# A minibinder against a Sphingomonas FG-GAP repeat-containing protein

The binder covers a surface built around one beta strand of its target, an FG-GAP repeat-containing protein from Sphingomonas. Loops from near both ends of the target chain flank this strand, and several arginines lie among its exposed side chains.

Target sequence: MLLLALTAVATPLPPSAVTFITGTLHLERYRATAADLNEDGAAEVLVYAEGPEHCGSGGCNLYVLSRAPTGWRIVTKMGVTRLPLRILPAKSHGWHDVSVHVAGGGILPGHDVRLRFDGHHYPENPTMSPAERLPSPSGRILLR

Starting design, a 63-residue minibinder: MDKEILKIYKKEYKKAKKIAEKEGFEPSPNAKIKVTPKYIKFTFVGQDENEYLILTYRVKLKR

In silico complex, binder last:
Amino acid sequence: MLLLALTAVATPLPPSAVTFITGTLHLERYRATAADLNEDGAAEVLVYAEGPEHCGSGGCNLYVLSRAPTGWRIVTKMGVTRLPLRILPAKSHGWHDVSVHVAGGGILPGHDVRLRFDGHHYPENPTMSPAERLPSPSGRILLR
Amino acid sequence: MDKEILKIYKKEYKKAKKIAEKEGFEPSPNAKIKVTPKYIKFTFVGQDENEYLILTYRVKLKR
């Protein structure tokens, strides 16, 4: 059960993305993965920022990073997210929908939400419209 | 390596390894350090499949 998943899905983080995360976002503790969200053959980088400066009672900041001519750009900085982060099969404006968990801060029982790319960004606050509540967990885990 | 630097490295690596294992990440066998006159920049990586845990911070040096 170990061999197939490890060998088939190894996508290293680009060193330039690690430099950007440390130097521009100033993150000291984070989880990250690479995934091709817009199927253009170049992976985006998903970053879940941890630590007291980046997390509140409702969750932590999540960044979606994409390549740019000058290096990397922040497609979206989402607040108040909880893991897991999942990629969904459906696409919006050429980018896969994603999901995160929301809970705390007066939110009813915790639940997952669908986040659709709008042509420029994903929703920045998953606790509000246009995030859509999902009835159950769905999609492939990118960050657990 | 300076005895102070090695002591700091061993302490920080042990902490990072424990965090990674508790959270289900395989710790890299070594962490990276960059030594300056005032601090060590410590960078640790844990991995599980395509997910990475990165811990990077500075530890102040005594003179």
């Amino acid at each position: 059960m170990l061999l197939l998943a490890l060998t088939a899905v190894a996508t290293p983080l680009p060193p330039s993305a690690v430099t950007f995360i440390t130097g521009t976002l100033h993150l000291e503790r984070y989880r990250a993965t690479a995934a091709d969200l817009n199927e253009d053959g170049a992976a985006e980088v998903l970053v879940y920022a941890e630590g007291p400066e980046h997390c509140g009672s409702g969750g932590c900041n999540l960044y979606v990073l994409s390549r740019a001519p000058t290096g990397w750009r922040i497609v979206t900085k989402m607040g108040v997210t909880r893991l897991p982060l999942r990629i969904l099969p459906a696409k919006s404006h050429g980018w896969h929908d994603v999901s995160v968990h929301v809970a705390g801060g007066g939110i009813l029982p915790g639940h997952d939400v669908r986040l659709r790319f709008d042509g420029h960004h994903y929703p920045e606050n998953p606790t509000m419209s246009p995030a859509e509540r999902l009835p159950s967990p769905s999609g492939r885990i990118l960050l657990r | 390596m300076d005895k102070e630097i090695l002591k700091i490295y061993k302490k920080e690596y042990k902490k990072a390894k424990k965090i990674a294992e508790k959270e289900g990440f395989e710790p890299s066998p070594n962490a990276k350090i960059k030594v300056t006159p005032k601090y060590i920049k410590f960078t640790f990586v844990g991995q599980d499949e395509n997910e990475y845990l990165i811990l990077t911070y500075r530890v102040k040096l005594k003179r």

All structures here are computed, and each effect on binding comes from a calculated assessment of the interface, with no experiment behind it.

The binder's third strand pairs with the target: its Tyr52, Ile54 and Thr56 make backbone hydrogen bonds with target Ala32, Tyr30 and Glu28, respectively. Nearby, binder Glu23, Asp48 and Glu51 form salt bridges with target arginines. Each step alters the working design, the best so far, and is compared with it.

## The binder's third strand and neighbouring loops

Step 1 combines p.Asn50His and p.Leu55Lys. Binder Asn50, in a loop, rests against target Ala10 and makes a backbone hydrogen bond to Thr33, while Leu55, in the third strand, lies against target Arg29. The modelled interaction gets much weaker, and the variant has no reliable placement on the target. Lysine may be repelled by Arg29, or the histidine ring may crowd the loop, but the two effects cannot be separated. Neither replacement is kept.

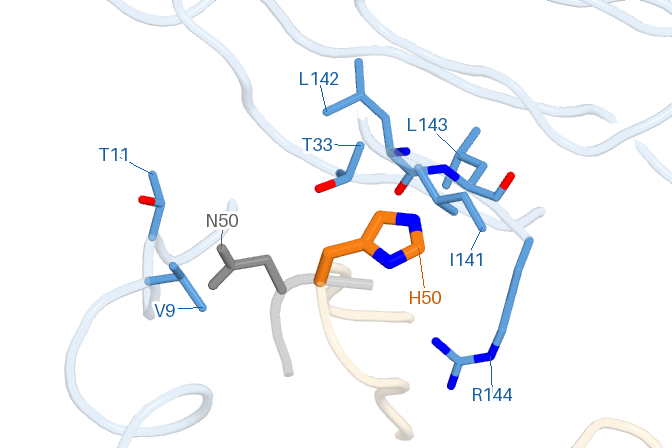
The p.Asn50His site near target Thr33 and Ile141 to Arg144, with the old side chain in gray, the new one in orange and target residues in blue. In every panel, a dashed line is a polar contact in that particular model; only those that persist from model to model count as bonds in the text.

Step 2 pairs p.Gly24Ile with p.Asp48Tyr. Gly24, in the loop after the binder's first helix, has no consistent target contact, and Asp48, in its second strand, forms a salt bridge with target Arg144. The result is a far weaker modelled interaction, with no dependable binding arrangement. Tyrosine gives up the negative charge, and branched isoleucine may strain a turn that suits glycine. Either could be responsible, and both are dropped.

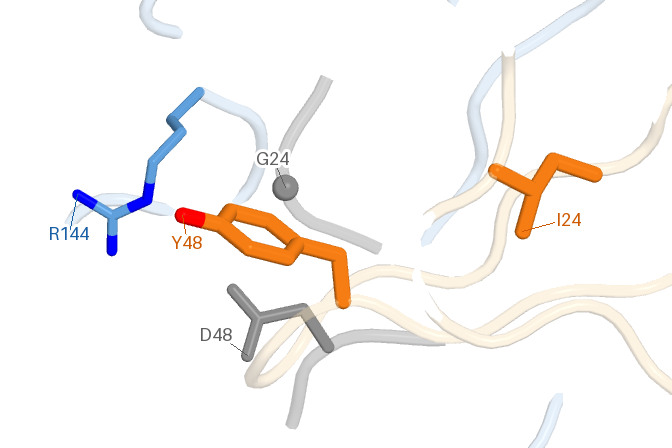
Replacements p.Gly24Ile and p.Asp48Tyr with target Arg144.

Step 3 makes p.Leu53Gly in the third strand, where leucine only grazes target Tyr30, Arg31 and Glu50. The modelled interaction weakens sharply, and the complex cannot be predicted with confidence. Such light contacts hardly explain the loss. Leucine may instead support the binder's own structure, and glycine generally makes a strand less stable.

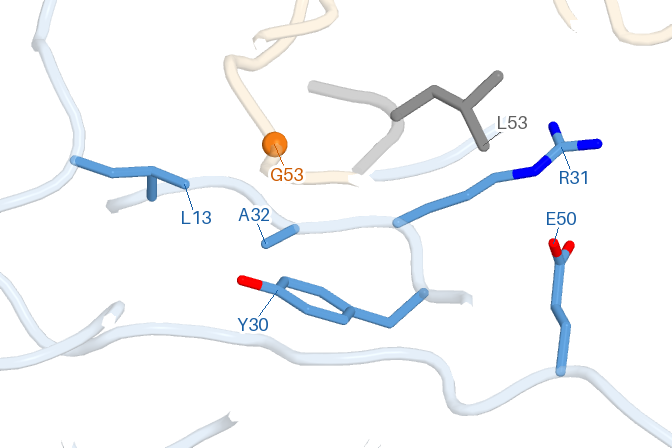
Position 53 in p.Leu53Gly, near target Tyr30, Arg31, Ala32 and Glu50.

In step 4, p.Glu51Asp shortens an acidic side chain by one carbon. Binder Glu51 forms salt bridges with target Arg31 and Arg144, leans on Leu143 and hydrogen-bonds to the backbone of Arg144. Here the modelled interaction becomes much weaker, leaving the binder's position uncertain. Since the charge is unchanged, glutamate's reach probably matters for meeting these partners together.

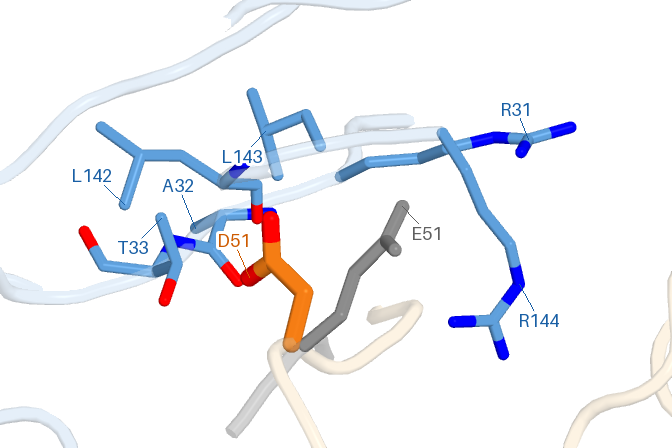
Replacement p.Glu51Asp among target Arg31, Leu143 and Arg144.

Step 5 introduces p.Gly24Lys and p.Leu53Ile, at the loop glycine with no regular target partner and the leucine that skims target Tyr30, Arg31 and Glu50. A large weakening of the modelled interaction follows, and no trustworthy complex emerges. Isoleucine branches closer to the backbone than leucine and may fit poorly, although the lysine could also contribute. The starting sequence remains the working design.

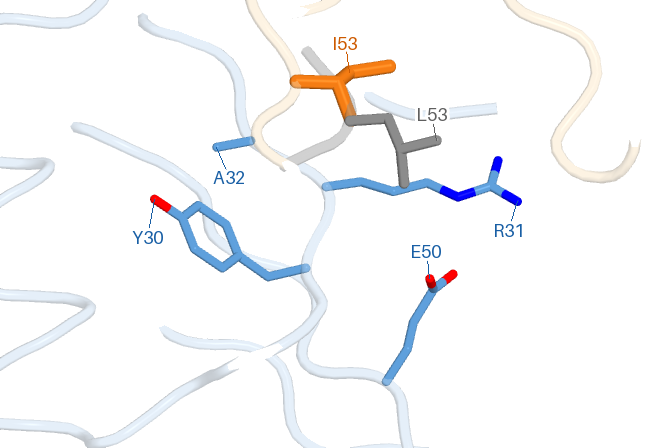
The p.Leu53Ile site beside target Tyr30, Arg31, Ala32 and Glu50.

## Opposite target Arg29 and Tyr30

Step 6 tests p.Leu55Met, at the binder residue that lies against target Arg29. The modelled interaction gets stronger. Methionine touches the same arginine, so no new partner accounts for the gain. Its flexible, uncharged side chain may settle comfortably along the arginine's hydrocarbon stem. Met55 enters the working design.

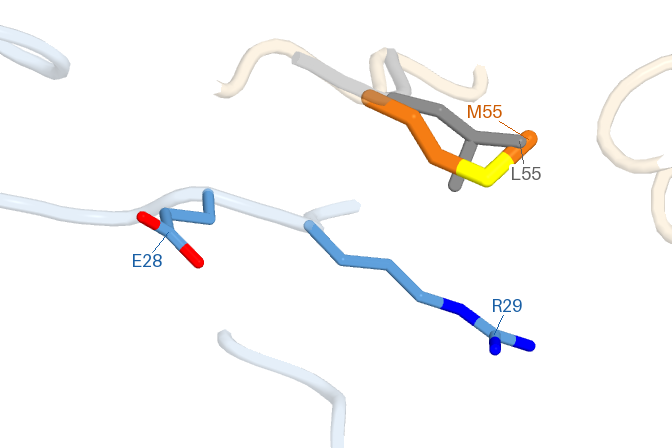
Replacement p.Leu55Met next to target Glu28 and Arg29.

Step 7 brings p.Leu53Ser to a leucine that now brushes target Arg29 as well as Tyr30, Arg31 and Glu50. With serine, the modelled interaction is far weaker and the binder finds no convincing position. Like glycine, this small residue removes hydrophobic bulk that may hold the strand in shape, so Leu53 stays.

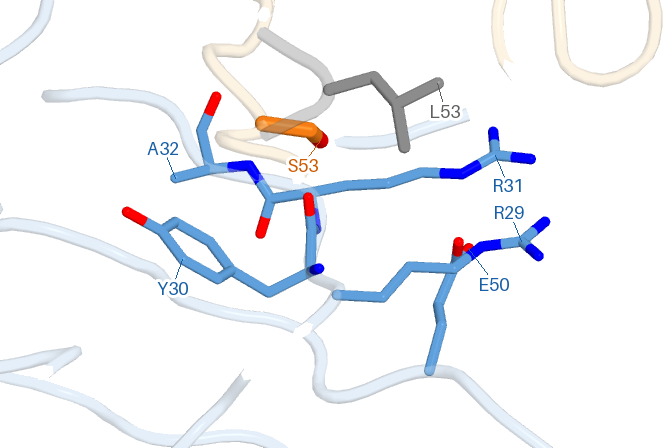
Position 53 in p.Leu53Ser, with target Arg29 to Ala32 and Glu50.

Step 8 swaps one isomer for another with p.Ile54Leu. Binder Ile54 both pairs with the backbone of target Tyr30 and presses against that residue. The modelled interaction loses much of its strength, and the docking becomes unreliable. Isoleucine branches at its beta carbon, a shape that favors strands. Leucine branches farther out and may be less suited to the strand or to the space beside Tyr30.

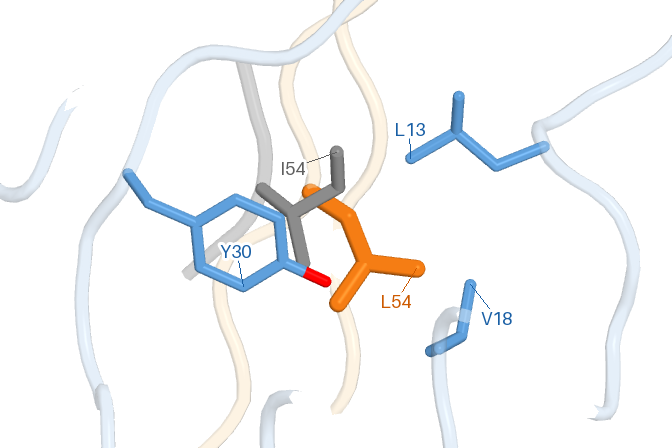
Replacement p.Ile54Leu near target Leu13, Val18 and Tyr30.

## Around target Arg31

Step 9 applies p.Gly24Arg to the binder loop, where glycine still has no lasting target contact. This yields a stronger modelled interaction. The new arginine sits close to target Arg31 and Arg144, whose positive charges should repel it, so the contacts do not explain the gain. Arginines can stack against each other, and nearby binder acids might offset the charge, but that is conjecture. The working design now carries Arg24 and Met55.

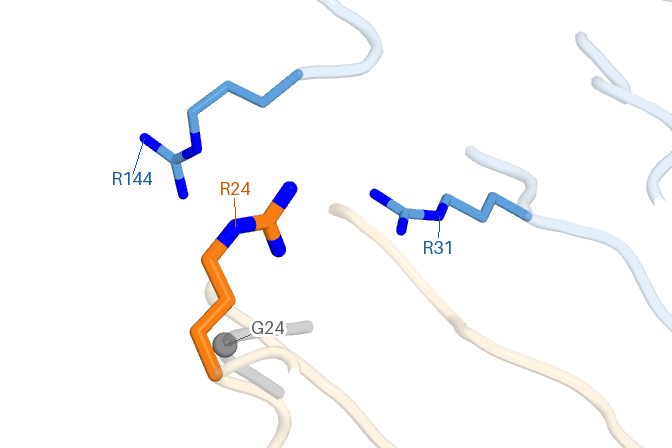
Replacement p.Gly24Arg with target Arg31 and Arg144.

Step 10, p.Arg24Ile, puts a branched hydrophobic residue in place of that arginine near target Arg31 and Arg144. The modelled interaction gets much weaker, with no well-defined complex. Removing a like charge is therefore not enough to help. Isoleucine, also present in step 2, may restrict a loop that accommodates glycine and arginine. Arg24 is retained.

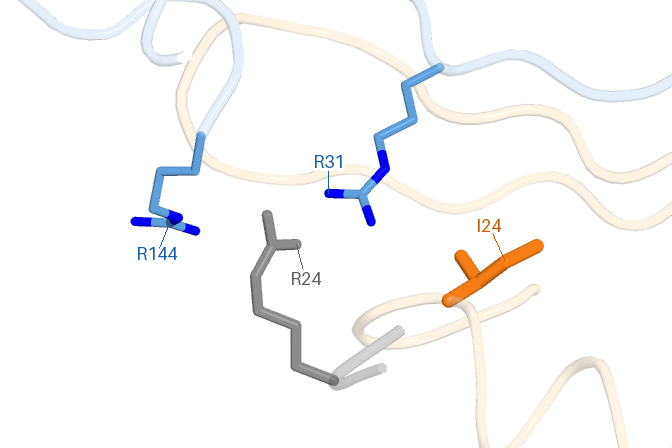
Replacement p.Arg24Ile beside target Arg31 and Arg144.

Step 11 tries p.Leu53Met, again at the leucine in light contact with target Arg29, Tyr30, Arg31 and Glu50. The variant's modelled interaction is far weaker. Methionine still grazes Tyr30 and Arg31, and losing two marginal contacts seems too little to account for the result. Together with the other variants here, this suggests a need for leucine's particular shape, beyond simple hydrophobicity.

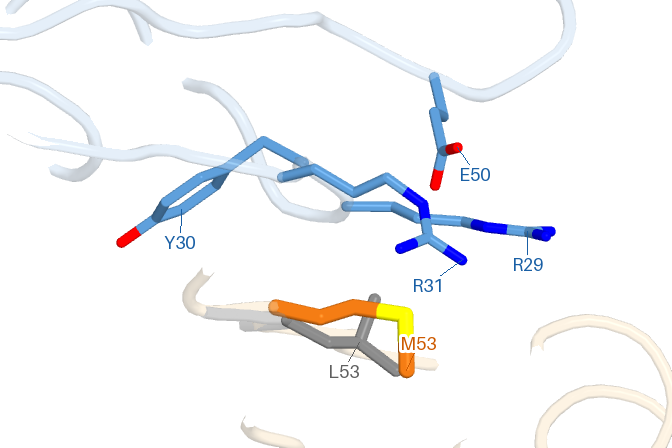
Position 53 in p.Leu53Met, near target Arg29, Tyr30, Arg31 and Glu50.

Step 12 moves to the binder's first helix with p.Glu23Ser. Glu23 forms salt bridges with both target Arg29 and Arg31. The modelled interaction weakens greatly, and the binder can no longer be placed with assurance. Short, neutral serine cannot make these bridges, which probably anchor the helix beside the paired strands.

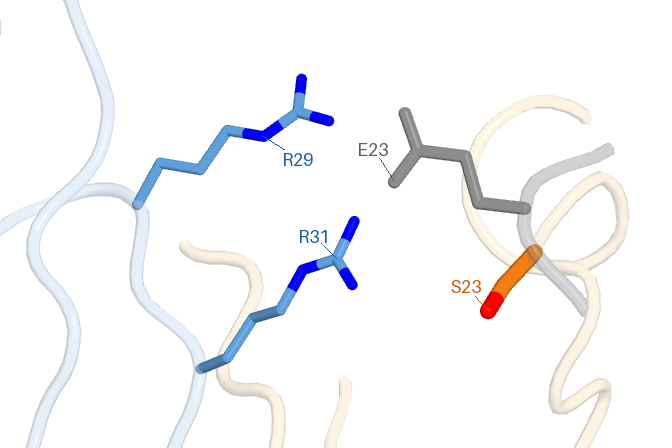
Replacement p.Glu23Ser facing target Arg29 and Arg31.

Step 13 removes a side chain with p.Glu51Gly. In the working design, Glu51 forms a salt bridge with target Arg31, contacts Leu143 and hydrogen-bonds to the Arg144 backbone. Without it, the modelled interaction is much weaker. Glycine only skims target Ala10, Ala32 and Thr33. Binder Asp48 loses its bridge to Arg144, and Arg24 is no longer close to the two target arginines. New contacts from binder Asn50 to target Ile141 and from Tyr52 to Ala10 do not compensate. As with aspartate, the likely deficit is a carboxylate at the proper distance.

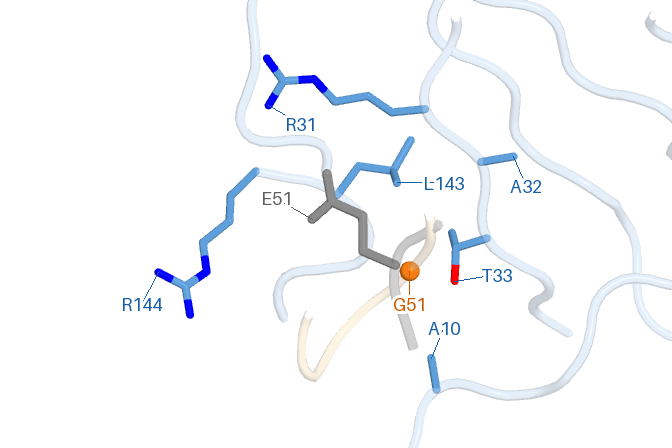
Replacement p.Glu51Gly with target Ala10, Arg31, Leu143 and Arg144.

Step 14 makes p.Glu23Ile at the helix residue that bridges target Arg29 and Arg31. Once more the modelled interaction becomes far weaker, and its geometry is uncertain. Isoleucine offers more bulk than serine but no charge, supporting the idea that this arginine pair needs an acidic partner. The working design is unchanged.

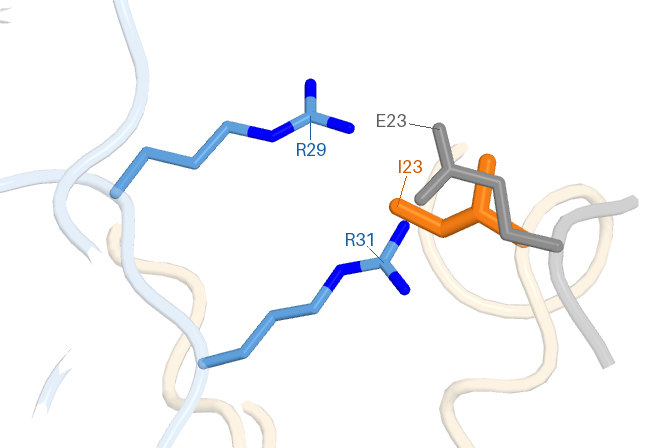
Replacement p.Glu23Ile opposite target Arg29 and Arg31.

## Along the strand pairing, from target Glu28 to Thr33

Step 15 combines p.Glu23Tyr and p.Ile54His, replacing the acid between target Arg29 and Arg31 and the strand residue that pairs with and rests on Tyr30. The modelled interaction gets much weaker, and the binder shifts on the target. Tyr23 lies against target Arg31 and hydrogen-bonds to Glu50, while His54 keeps the backbone pairing and touches Thr22, Glu28 and Tyr30. Binder Tyr52 and Leu53 gain contacts, but Phe25 leaves target Arg31 and Asp48 loses Arg144. The missing Glu23 bridges are a plausible cause, though histidine may share responsibility. Both replacements are discarded.

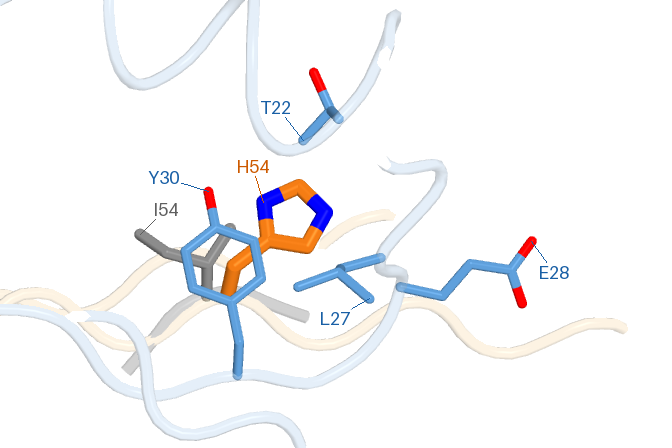
The p.Ile54His site among target Thr22, Leu27, Glu28 and Tyr30.

Step 16 joins p.Ile54Val with p.Met55Leu, which restores the starting residue at 55. Binder Ile54 pairs with and contacts target Tyr30, and Met55 lies on Arg29. Together the replacements make the modelled interaction stronger. Val54 and Leu55 keep those same contacts, and the gain comes even though binder Asp48 loses its salt bridge to Arg144. Valine preserves beta branching in a smaller side chain, which may ease the fit, but neither replacement can be credited alone. Both join Arg24 in the working design.

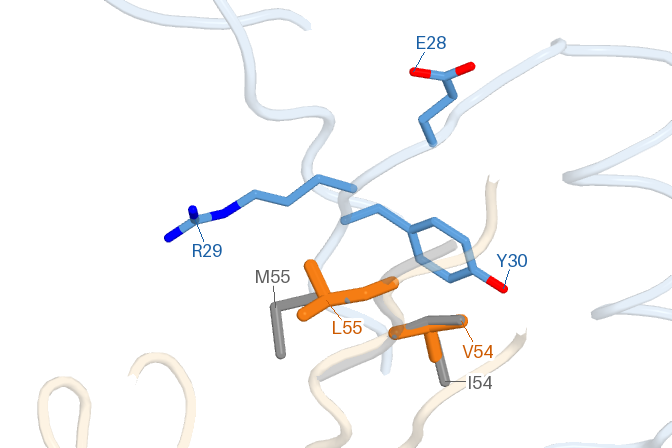
Replacements p.Ile54Val and p.Met55Leu along target Glu28, Arg29 and Tyr30.

Step 17 changes an amide to an acid with p.Asn50Asp. Binder Asn50 rests on target Ala10 and makes a backbone hydrogen bond to Thr33. The outcome is a much weaker modelled interaction. Aspartate keeps the hydrogen bond but loses the Ala10 contact. Farther away, binder Arg58 gains a salt bridge with target Glu28, while Glu23 loses its bridge to Arg29. A charge may be unwelcome beside nonpolar Ala10 and in an already acidic stretch of the binder. Asn50 stays.

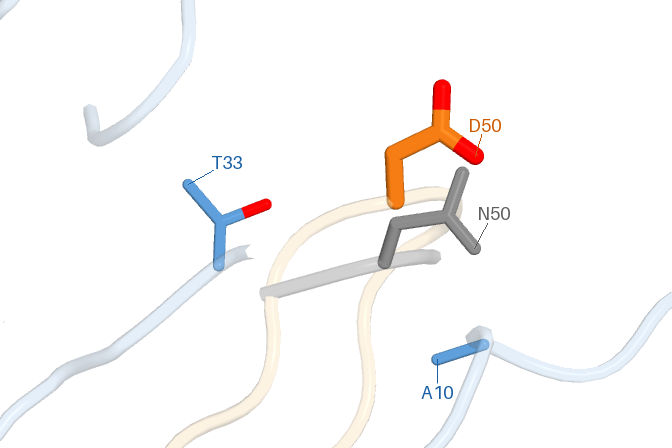
Replacement p.Asn50Asp near target Ala10 and Thr33.

## The whole interface

The best design overall comes from step 16 and differs from the start by p.Gly24Arg and p.Ile54Val. Its modelled interaction is far stronger than the starting design's, and its interface is predicted with confidence. In this complex, binder Arg24 also packs against target Arg144.

Final design: MDKEILKIYKKEYKKAKKIAEKERFEPSPNAKIKVTPKYIKFTFVGQDENEYLVLTYRVKLKR

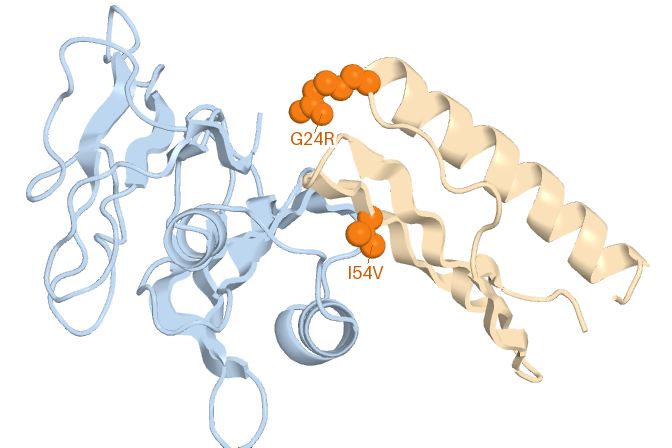
The whole final complex, with the target in pale blue, the binder in pale orange and side chains that differ from the start as orange spheres.

The predictions favor a binder strand that pairs through positions 52, 54 and 56 with target Ala32, Tyr30 and Glu28, with Tyr52 resting on target Pro12 and Leu13. They favor glutamate at binder position 23 to bridge target Arg29 and Arg31, and at 51 to reach Arg31, Leu143 and the Arg144 backbone. Binder Phe25 also covers Arg31, whereas the Asp48 salt bridge appears dispensable.

Among the other binder positions, the preferred side chains are neutral asparagine at 50, leucine at 53, beta-branched valine or isoleucine at 54, and uncharged leucine or methionine at 55. Arginine is favored at 24, despite the positive charges nearby.

The models argue against removing either key glutamate, shortening Glu51, replacing Leu53, or placing isoleucine at 24, aspartate at 50 or leucine at 54. On this surface, even a chemically conservative replacement can carry a large predicted cost.